Substitutions in a minibinder against an archaeal (2Fe-2S)-binding protein

Target, an archaeal (2Fe-2S)-binding protein or one domain of it: MIEVHFLNDKKTVKAKEGDSIEALAREVDSSLPFGCRNGLCGTCLVTVEEGEENLSPIAPHESRTLATCGSKEKQRLACQCRIQKGMVKIKWG

Starting design, a 75-residue minibinder: SRERKLRNLRHFAKNLRNMVKVLKSMGMSKEEAKREAEEIIRDFFRTNGMSREEFRREYERLLREMERIADELYQ

Predicted starting complex, target first:
Amino acid sequence: MIEVHFLNDKKTVKAKEGDSIEALAREVDSSLPFGCRNGLCGTCLVTVEEGEENLSPIAPHESRTLATCGSKEKQRLACQCRIQKGMVKIKWG
Amino acid sequence: SRERKLRNLRHFAKNLRNMVKVLKSMGMSKEEAKREAEEIIRDFFRTNGMSREEFRREYERLLREMERIADELYQ
Repeated sequence: MIEVHFLNDKKTVKAKEGDSIEALAREVDSSLPFGCRNGLCGTCLVTVEEGEENLSPIAPHESRTLATCGSKEKQRLACQCRIQKGMVKIKWG
Repeated sequence: SRERKLRNLRHFAKNLRNMVKVLKSMGMSKEEAKREAEEIIRDFFRTNGMSREEFRREYERLLREMERIADELYQ
């Protein structure tokens, strides 16, 4: 079973391998905000509380944006993430 | 929902400076960054279902703010 926990919303959604976090957030009407959706703005910045290893790897362009945003450990741009296996717990704000 | 669209708009607007910084870090000239940022802003309204007729003021405000930011960052 693959699933995503949107912690701020207290919502959990079942997923399939490779599902985008953005699509899952829309499916459950999450309050997670999305901006450019191309990994360029930082609007969708999340902290991965658990399951970071279960997300798609960080591409160089996402890493650059994370650095520009002053991001901290275990942070990702949700619009650039796909869940690959297991579960993930994310929060924002 | 309208609440979600306005939330996305508010947060995206707060991140325009980050976006222009990222475009600059990619090696874009000021004019290239402005063109790309304008496309990104246009796409934002489209993907959020915000027609330009209904949200024209907000769209034009974001463009002006982006251009101000680019002028500042590239000087």

The site consisted mostly of target loops, spanning Asp29 to Asn38 and Leu40 to Thr43, with helical residues Arg64, Thr65, Thr68 and Cys69 alongside. The binder met it with the first two of its three helices. All structures and binding effects described here were predicted from computer models, and none was measured.

The first variant, glycine in place of Arg7 in binder helix 1, was predicted to weaken binding. The arginine had rested against target Ser31 and hydrogen-bonded to its backbone. Glycine kept neither contact, and binder Phe12 also left target Cys36. Losing the side chain probably removed an anchor, and glycine may have loosened the helix too.

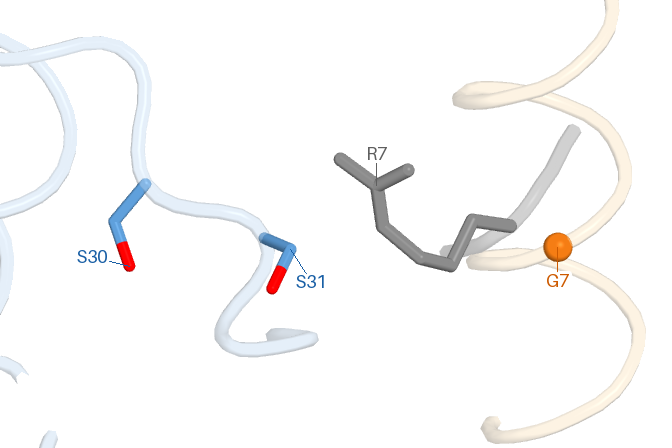
Glycine in place of Arg7 near target Ser30 and Ser31, with the old side chain gray, the new residue orange and the target blue. Here and below, any dashes link polar atoms that lie close in one sampled model; the text goes by what most predictions agree on, which may be fewer bonds.

Threonine in place of Val22, in helix 1, left predicted affinity about the same. Valine had packed against target Leu40, Thr65 and Thr68. The similarly shaped threonine kept the first two contacts and hydrogen-bonded to Thr68 and the Leu40 backbone, perhaps just repaying the cost of burying a hydroxyl. Valine stayed.

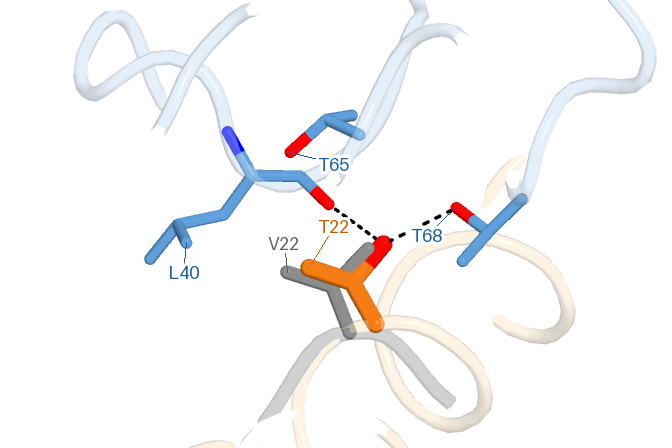
Threonine in place of Val22, with target Leu40, Thr65 and Thr68.

A variant with valine in place of Asn15, phenylalanine in place of Leu23, lysine in place of Ser25 and tyrosine in place of Phe44 underperformed badly in silico. The first three positions, in helix 1, had only grazed the target, while Phe44 in helix 2 had lain against target Gly35. No reliable pose emerged, so no single substitution could be blamed.

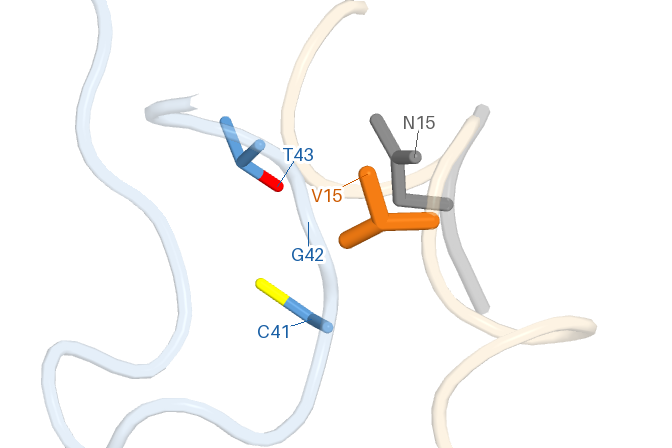
Valine in place of Asn15, laid onto the earlier pose beside target Cys41, Gly42 and Thr43.

With alanine in place of Met26, predicted affinity decreased sharply. This helix 1 methionine had only brushed target Leu40 and Arg64, and alanine made no lasting contact. So small a loss did not explain the result, although the longer side chain may have supported the binder's own fold.

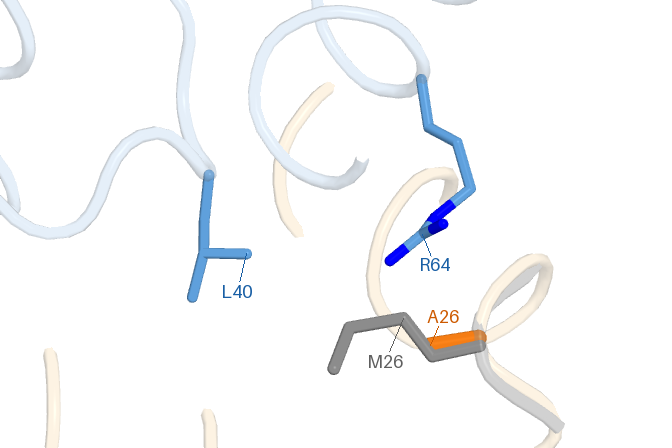
Alanine in place of Met26, with target Leu40 and Arg64.

Serine in place of Asn8, asparagine in place of Met19, glutamine in place of Lys21 and tyrosine in place of Ser25, all in helix 1, were together predicted to weaken binding greatly. The pose shifted. Position 8 moved its hydrogen bond from the backbone of target Phe34 to that of Ser31, and position 19 traded packing on Cys41 for hydrogen bonds to Gly42 and Thr43. Tyr25 settled on target Thr68 as position 21 drew back. Binder Arg7 lost Ser31 and Phe12 lost Gly35, losses the new bonds apparently could not offset.

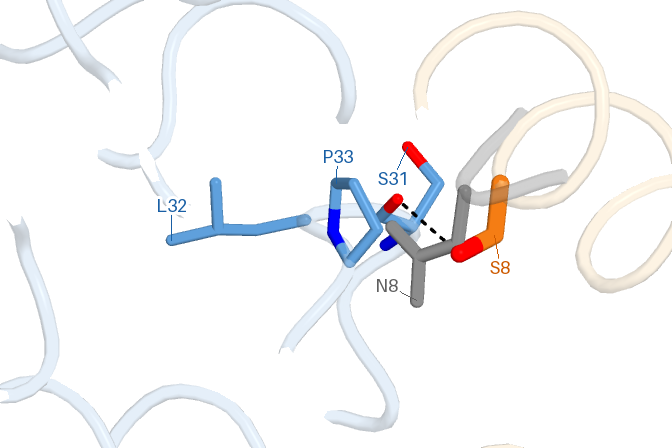
Serine in place of Asn8 near target Ser31, Leu32 and Pro33, with the old binder laid onto the new pose.

Glutamine in place of Asn15 was predicted to bind much more weakly. Asparagine had skimmed target Cys41, Gly42 and Thr43, and the longer glutamine packed against the latter two. However, binder Arg7 and Asn8 lost their hydrogen bonds to the target backbone, suggesting that the extra length nudged helix 1 out of position.

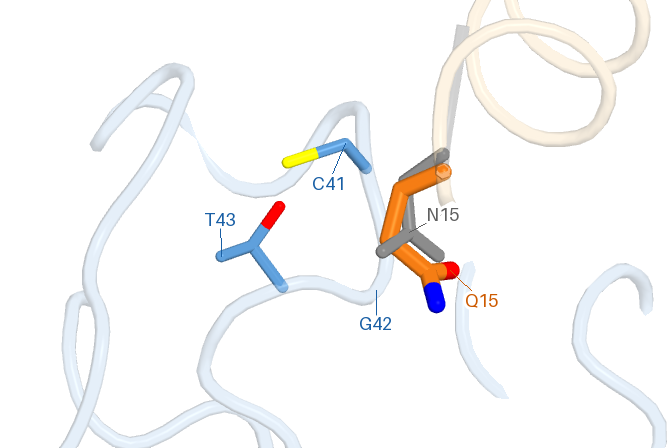
Glutamine in place of Asn15, with target Cys41, Gly42 and Thr43.

Isoleucine in place of Met19 also brought a large decrease in predicted affinity. Both residues packed on target Cys41, but the surroundings rearranged. Binder His11 and Asn15 gained target Thr43, and binder Ile40 moved from target Cys36 to Leu40, while Phe12 lost Cys41 and Arg7 lost its hydrogen bond. Flexible, unbranched methionine may have fitted this loop better than a branched residue could.

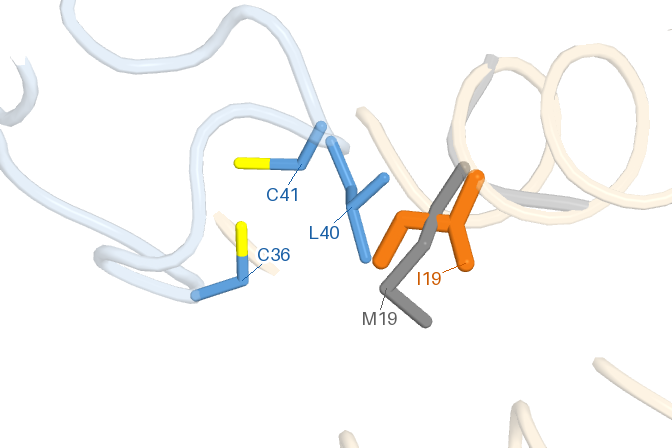
Isoleucine in place of Met19, with target Cys36, Leu40 and Cys41.

Combining isoleucine in place of Leu9, tyrosine in place of His11, isoleucine in place of Met50 and tyrosine in place of Phe55 was predicted to weaken binding severely. Only position 11 touched the target, with either ring lying on Pro33. Binder Arg7 and Asn8 again lost their backbone hydrogen bonds, though whether the larger ring or the changes outside the interface were responsible was unclear.

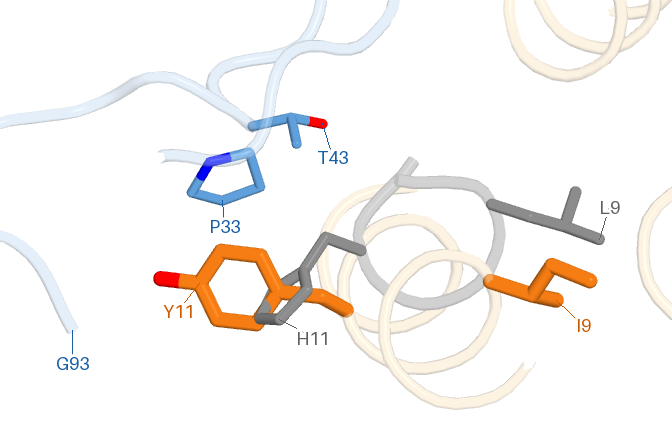
Tyrosine in place of His11 and isoleucine in place of Leu9, with target Pro33, Thr43 and Gly93.

Serine in place of Ala37, in helix 2, was predicted to strengthen binding, and this variant became the running best. Neither residue contacted the target steadily, although binder Asn15 now packed on target Thr43. The contacts offered little explanation, and any benefit was presumably indirect.

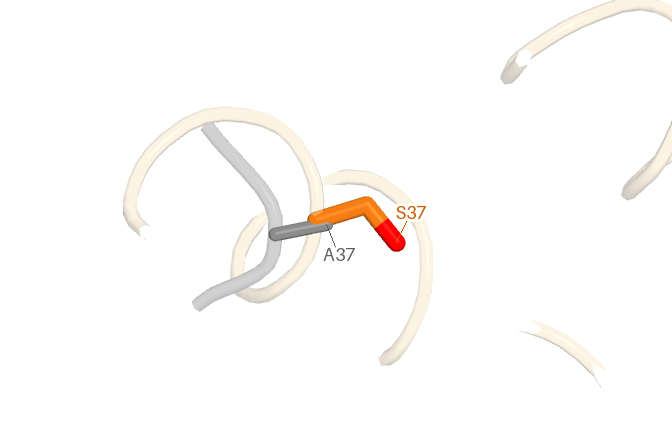
Serine in place of Ala37, with no target residue close enough to be drawn.

Leucine in place of Arg7, phenylalanine in place of Asn8, alanine in place of Val22 and aspartate in place of Asn48 together underperformed the running best in silico. Leucine gave up arginine's hydrogen bonds to the backbone of target Ser30 and Ser31. Phenylalanine spread over Ser31, Leu32 and Pro33 but lost the bond to Phe34, and alanine kept only Leu40 of valine's three partners. Binder Asp48 formed a salt bridge with target Arg26, yet the gains seemingly fell short of the losses.

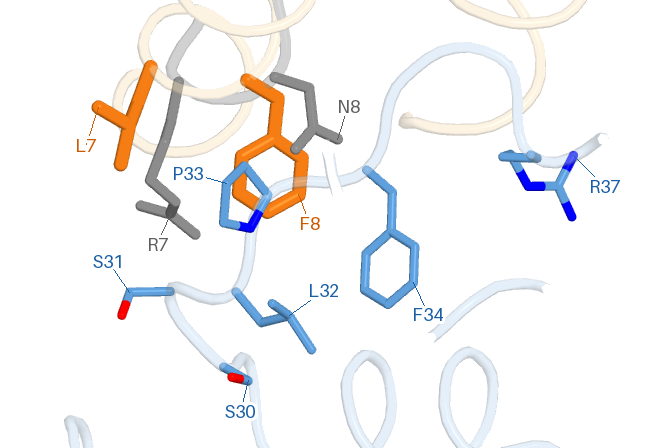
Phenylalanine in place of Asn8 and leucine in place of Arg7, with target Ser30 through Phe34 and Arg37.

Predicted affinity fell steeply with serine in place of Asn8, glutamine in place of Asn18, valine in place of Met26 and methionine in place of Ile40. Asn8 and Asn18 had hydrogen-bonded to the backbone of target Phe34 and Cys41, respectively, and Ile40 had packed on Cys36. Such bonds depend on side-chain length, but without a dependable pose the cause stayed open.

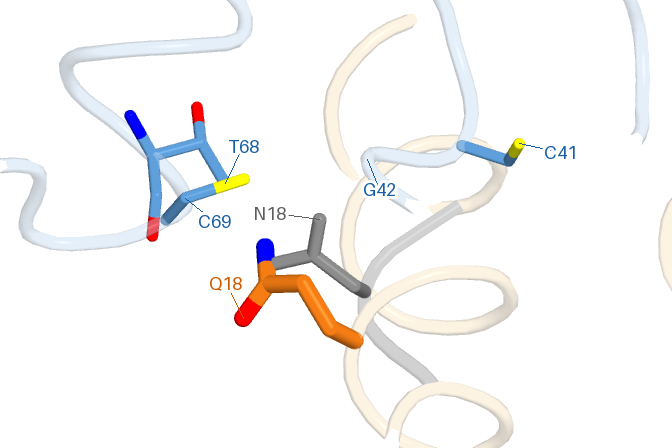
Glutamine in place of Asn18, with target Cys41, Gly42, Thr68 and Cys69.

A variant carrying tyrosine in place of Asn8, arginine in place of Phe12, phenylalanine in place of Met19 and tyrosine in place of Ser25 was predicted to bind far more weakly. It found no convincing pose. Phe12 had covered target Gly35, Cys36 and Cys41, an uncharged patch that probably suited arginine poorly, though the three new rings could also have crowded the interface.

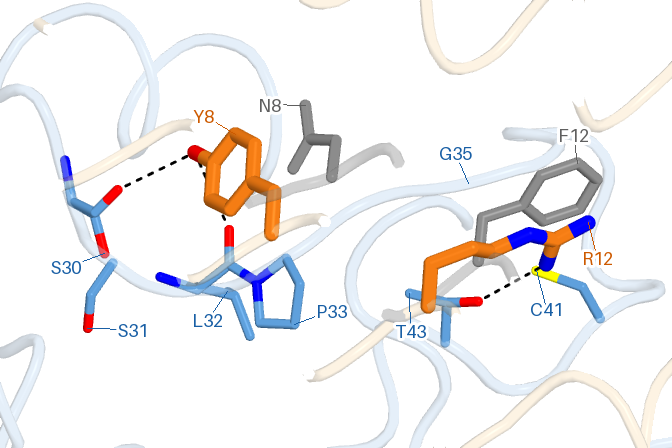
Tyrosine in place of Asn8 and arginine in place of Phe12, with nearby target residues including Ser31, Pro33, Gly35 and Cys41.

Glutamine in place of Phe44 was predicted to weaken binding markedly. It still touched target Gly35 and added a hydrogen bond to the Phe34 backbone, but binder Arg7 lost its hold on Ser30 and Ser31. Glycine leaves the backbone exposed, and a flat, nonpolar ring may have seated the binder there more securely.

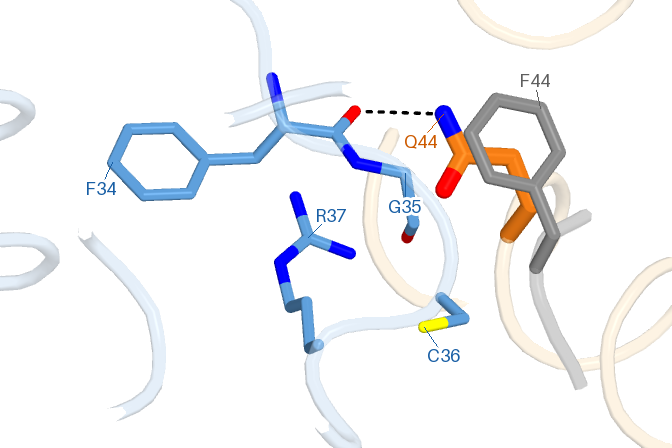
Glutamine in place of Phe44, with target Phe34, Gly35, Cys36 and Arg37.

With aspartate in place of Arg4, glutamate in place of Arg7, leucine in place of Phe12 and serine in place of Asn18, the binder underperformed by a wide margin in silico. No trustworthy pose was obtained. Arg4 had formed a salt bridge with target Asp29, which aspartate would be expected to repel, but the other three substitutions also altered contacting residues.

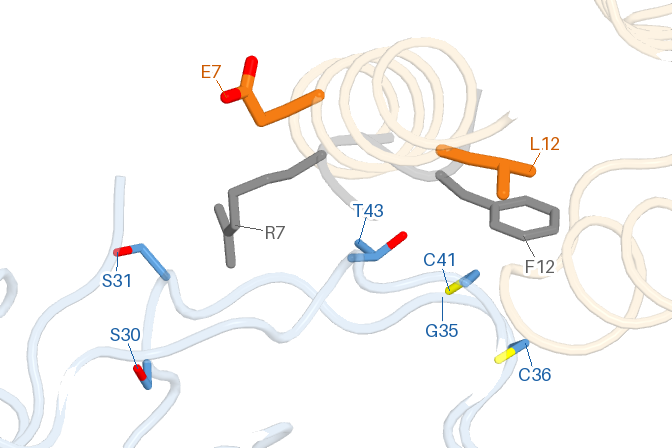
Leucine in place of Phe12 and glutamate in place of Arg7, with target residues including Ser30, Ser31, Gly35, Cys36 and Cys41.

Arginine in place of Glu39, leucine in place of Ile40, glutamine in place of Asp43 and leucine in place of Thr47, all in helix 2, increased predicted affinity. Positions 39 and 43 had made no steady contact, but now Gln43 hydrogen-bonded to target Asn38 and Arg39 grazed it. Position 40 moved from target Cys36 to Asn38 and Leu40, and position 47 exchanged a hydrogen bond to target Arg37 for packing against it. Broader coverage of this loop probably helped, although no substitution was tested alone. All four joined Ser37 in the running best.

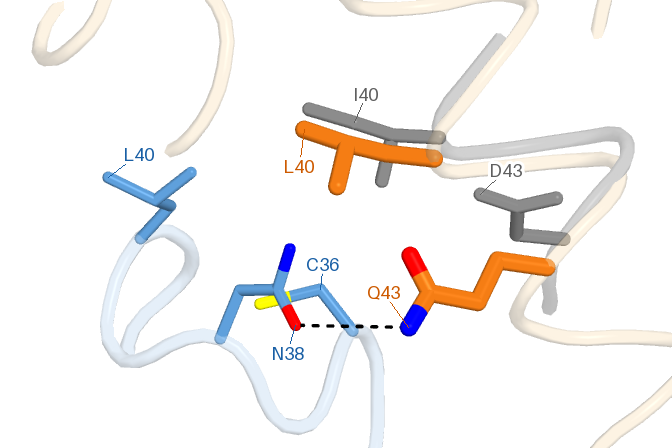
Leucine in place of Ile40 and glutamine in place of Asp43, with target Cys36, Asn38 and Leu40.

Aspartate in place of Asn48, this time alone, made little difference to predicted affinity. Asparagine had scarcely reached target Arg37, whereas aspartate formed a salt bridge with it. The charge pair may have gained little over interacting with water, and the substitution was not kept.

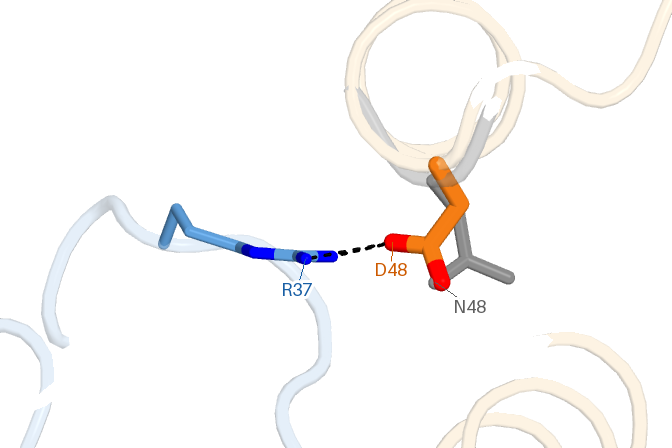
Aspartate in place of Asn48, with target Arg37.

The best design overall carried Ser37, Arg39, Leu40, Gln43 and Leu47, all in helix 2. It had a confidently modelled interface and was predicted to bind much more tightly than the starting design.

Final design: SRERKLRNLRHFAKNLRNMVKVLKSMGMSKEEAKRESERLIRQFFRLNGMSREEFRREYERLLREMERIADELYQ

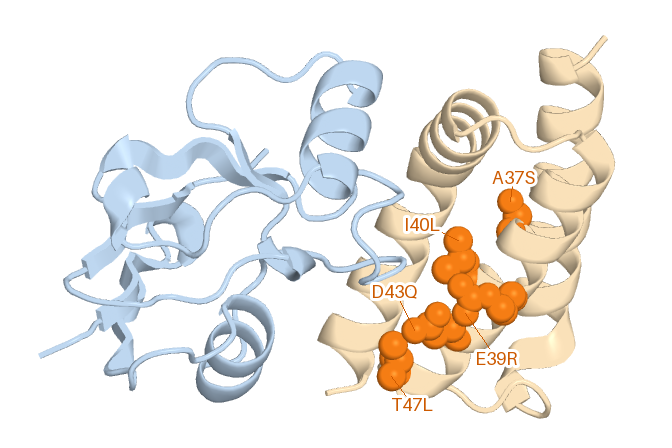
The final complex, with the target pale blue, the binder pale orange and side chains that differ from the start as orange spheres.

The predictions favored keeping helix 1 intact, with Arg7 and Asn8 hydrogen-bonding to the target backbone at Ser30, Ser31 and Phe34, and Arg4 paired with target Asp29. They favored nonpolar cover for target Gly35, Cys36, Leu40 and Cys41, supplied by the rings of Phe12 and Phe44 and by flexible Met19. Binder position 15 suited a short amide, position 22 accepted valine or threonine, and position 26 preferred methionine. In helix 2 they favored serine at 37 and, as a group, leucines at 40 and 47 with Arg39 and Gln43, facing target Arg37, Asn38 and Leu40. They argued against lengthening position 15, branching position 19, shortening position 26 or making position 44 polar, and against new contacts that came at the expense of the backbone hydrogen bonds made by Arg7 and Asn8.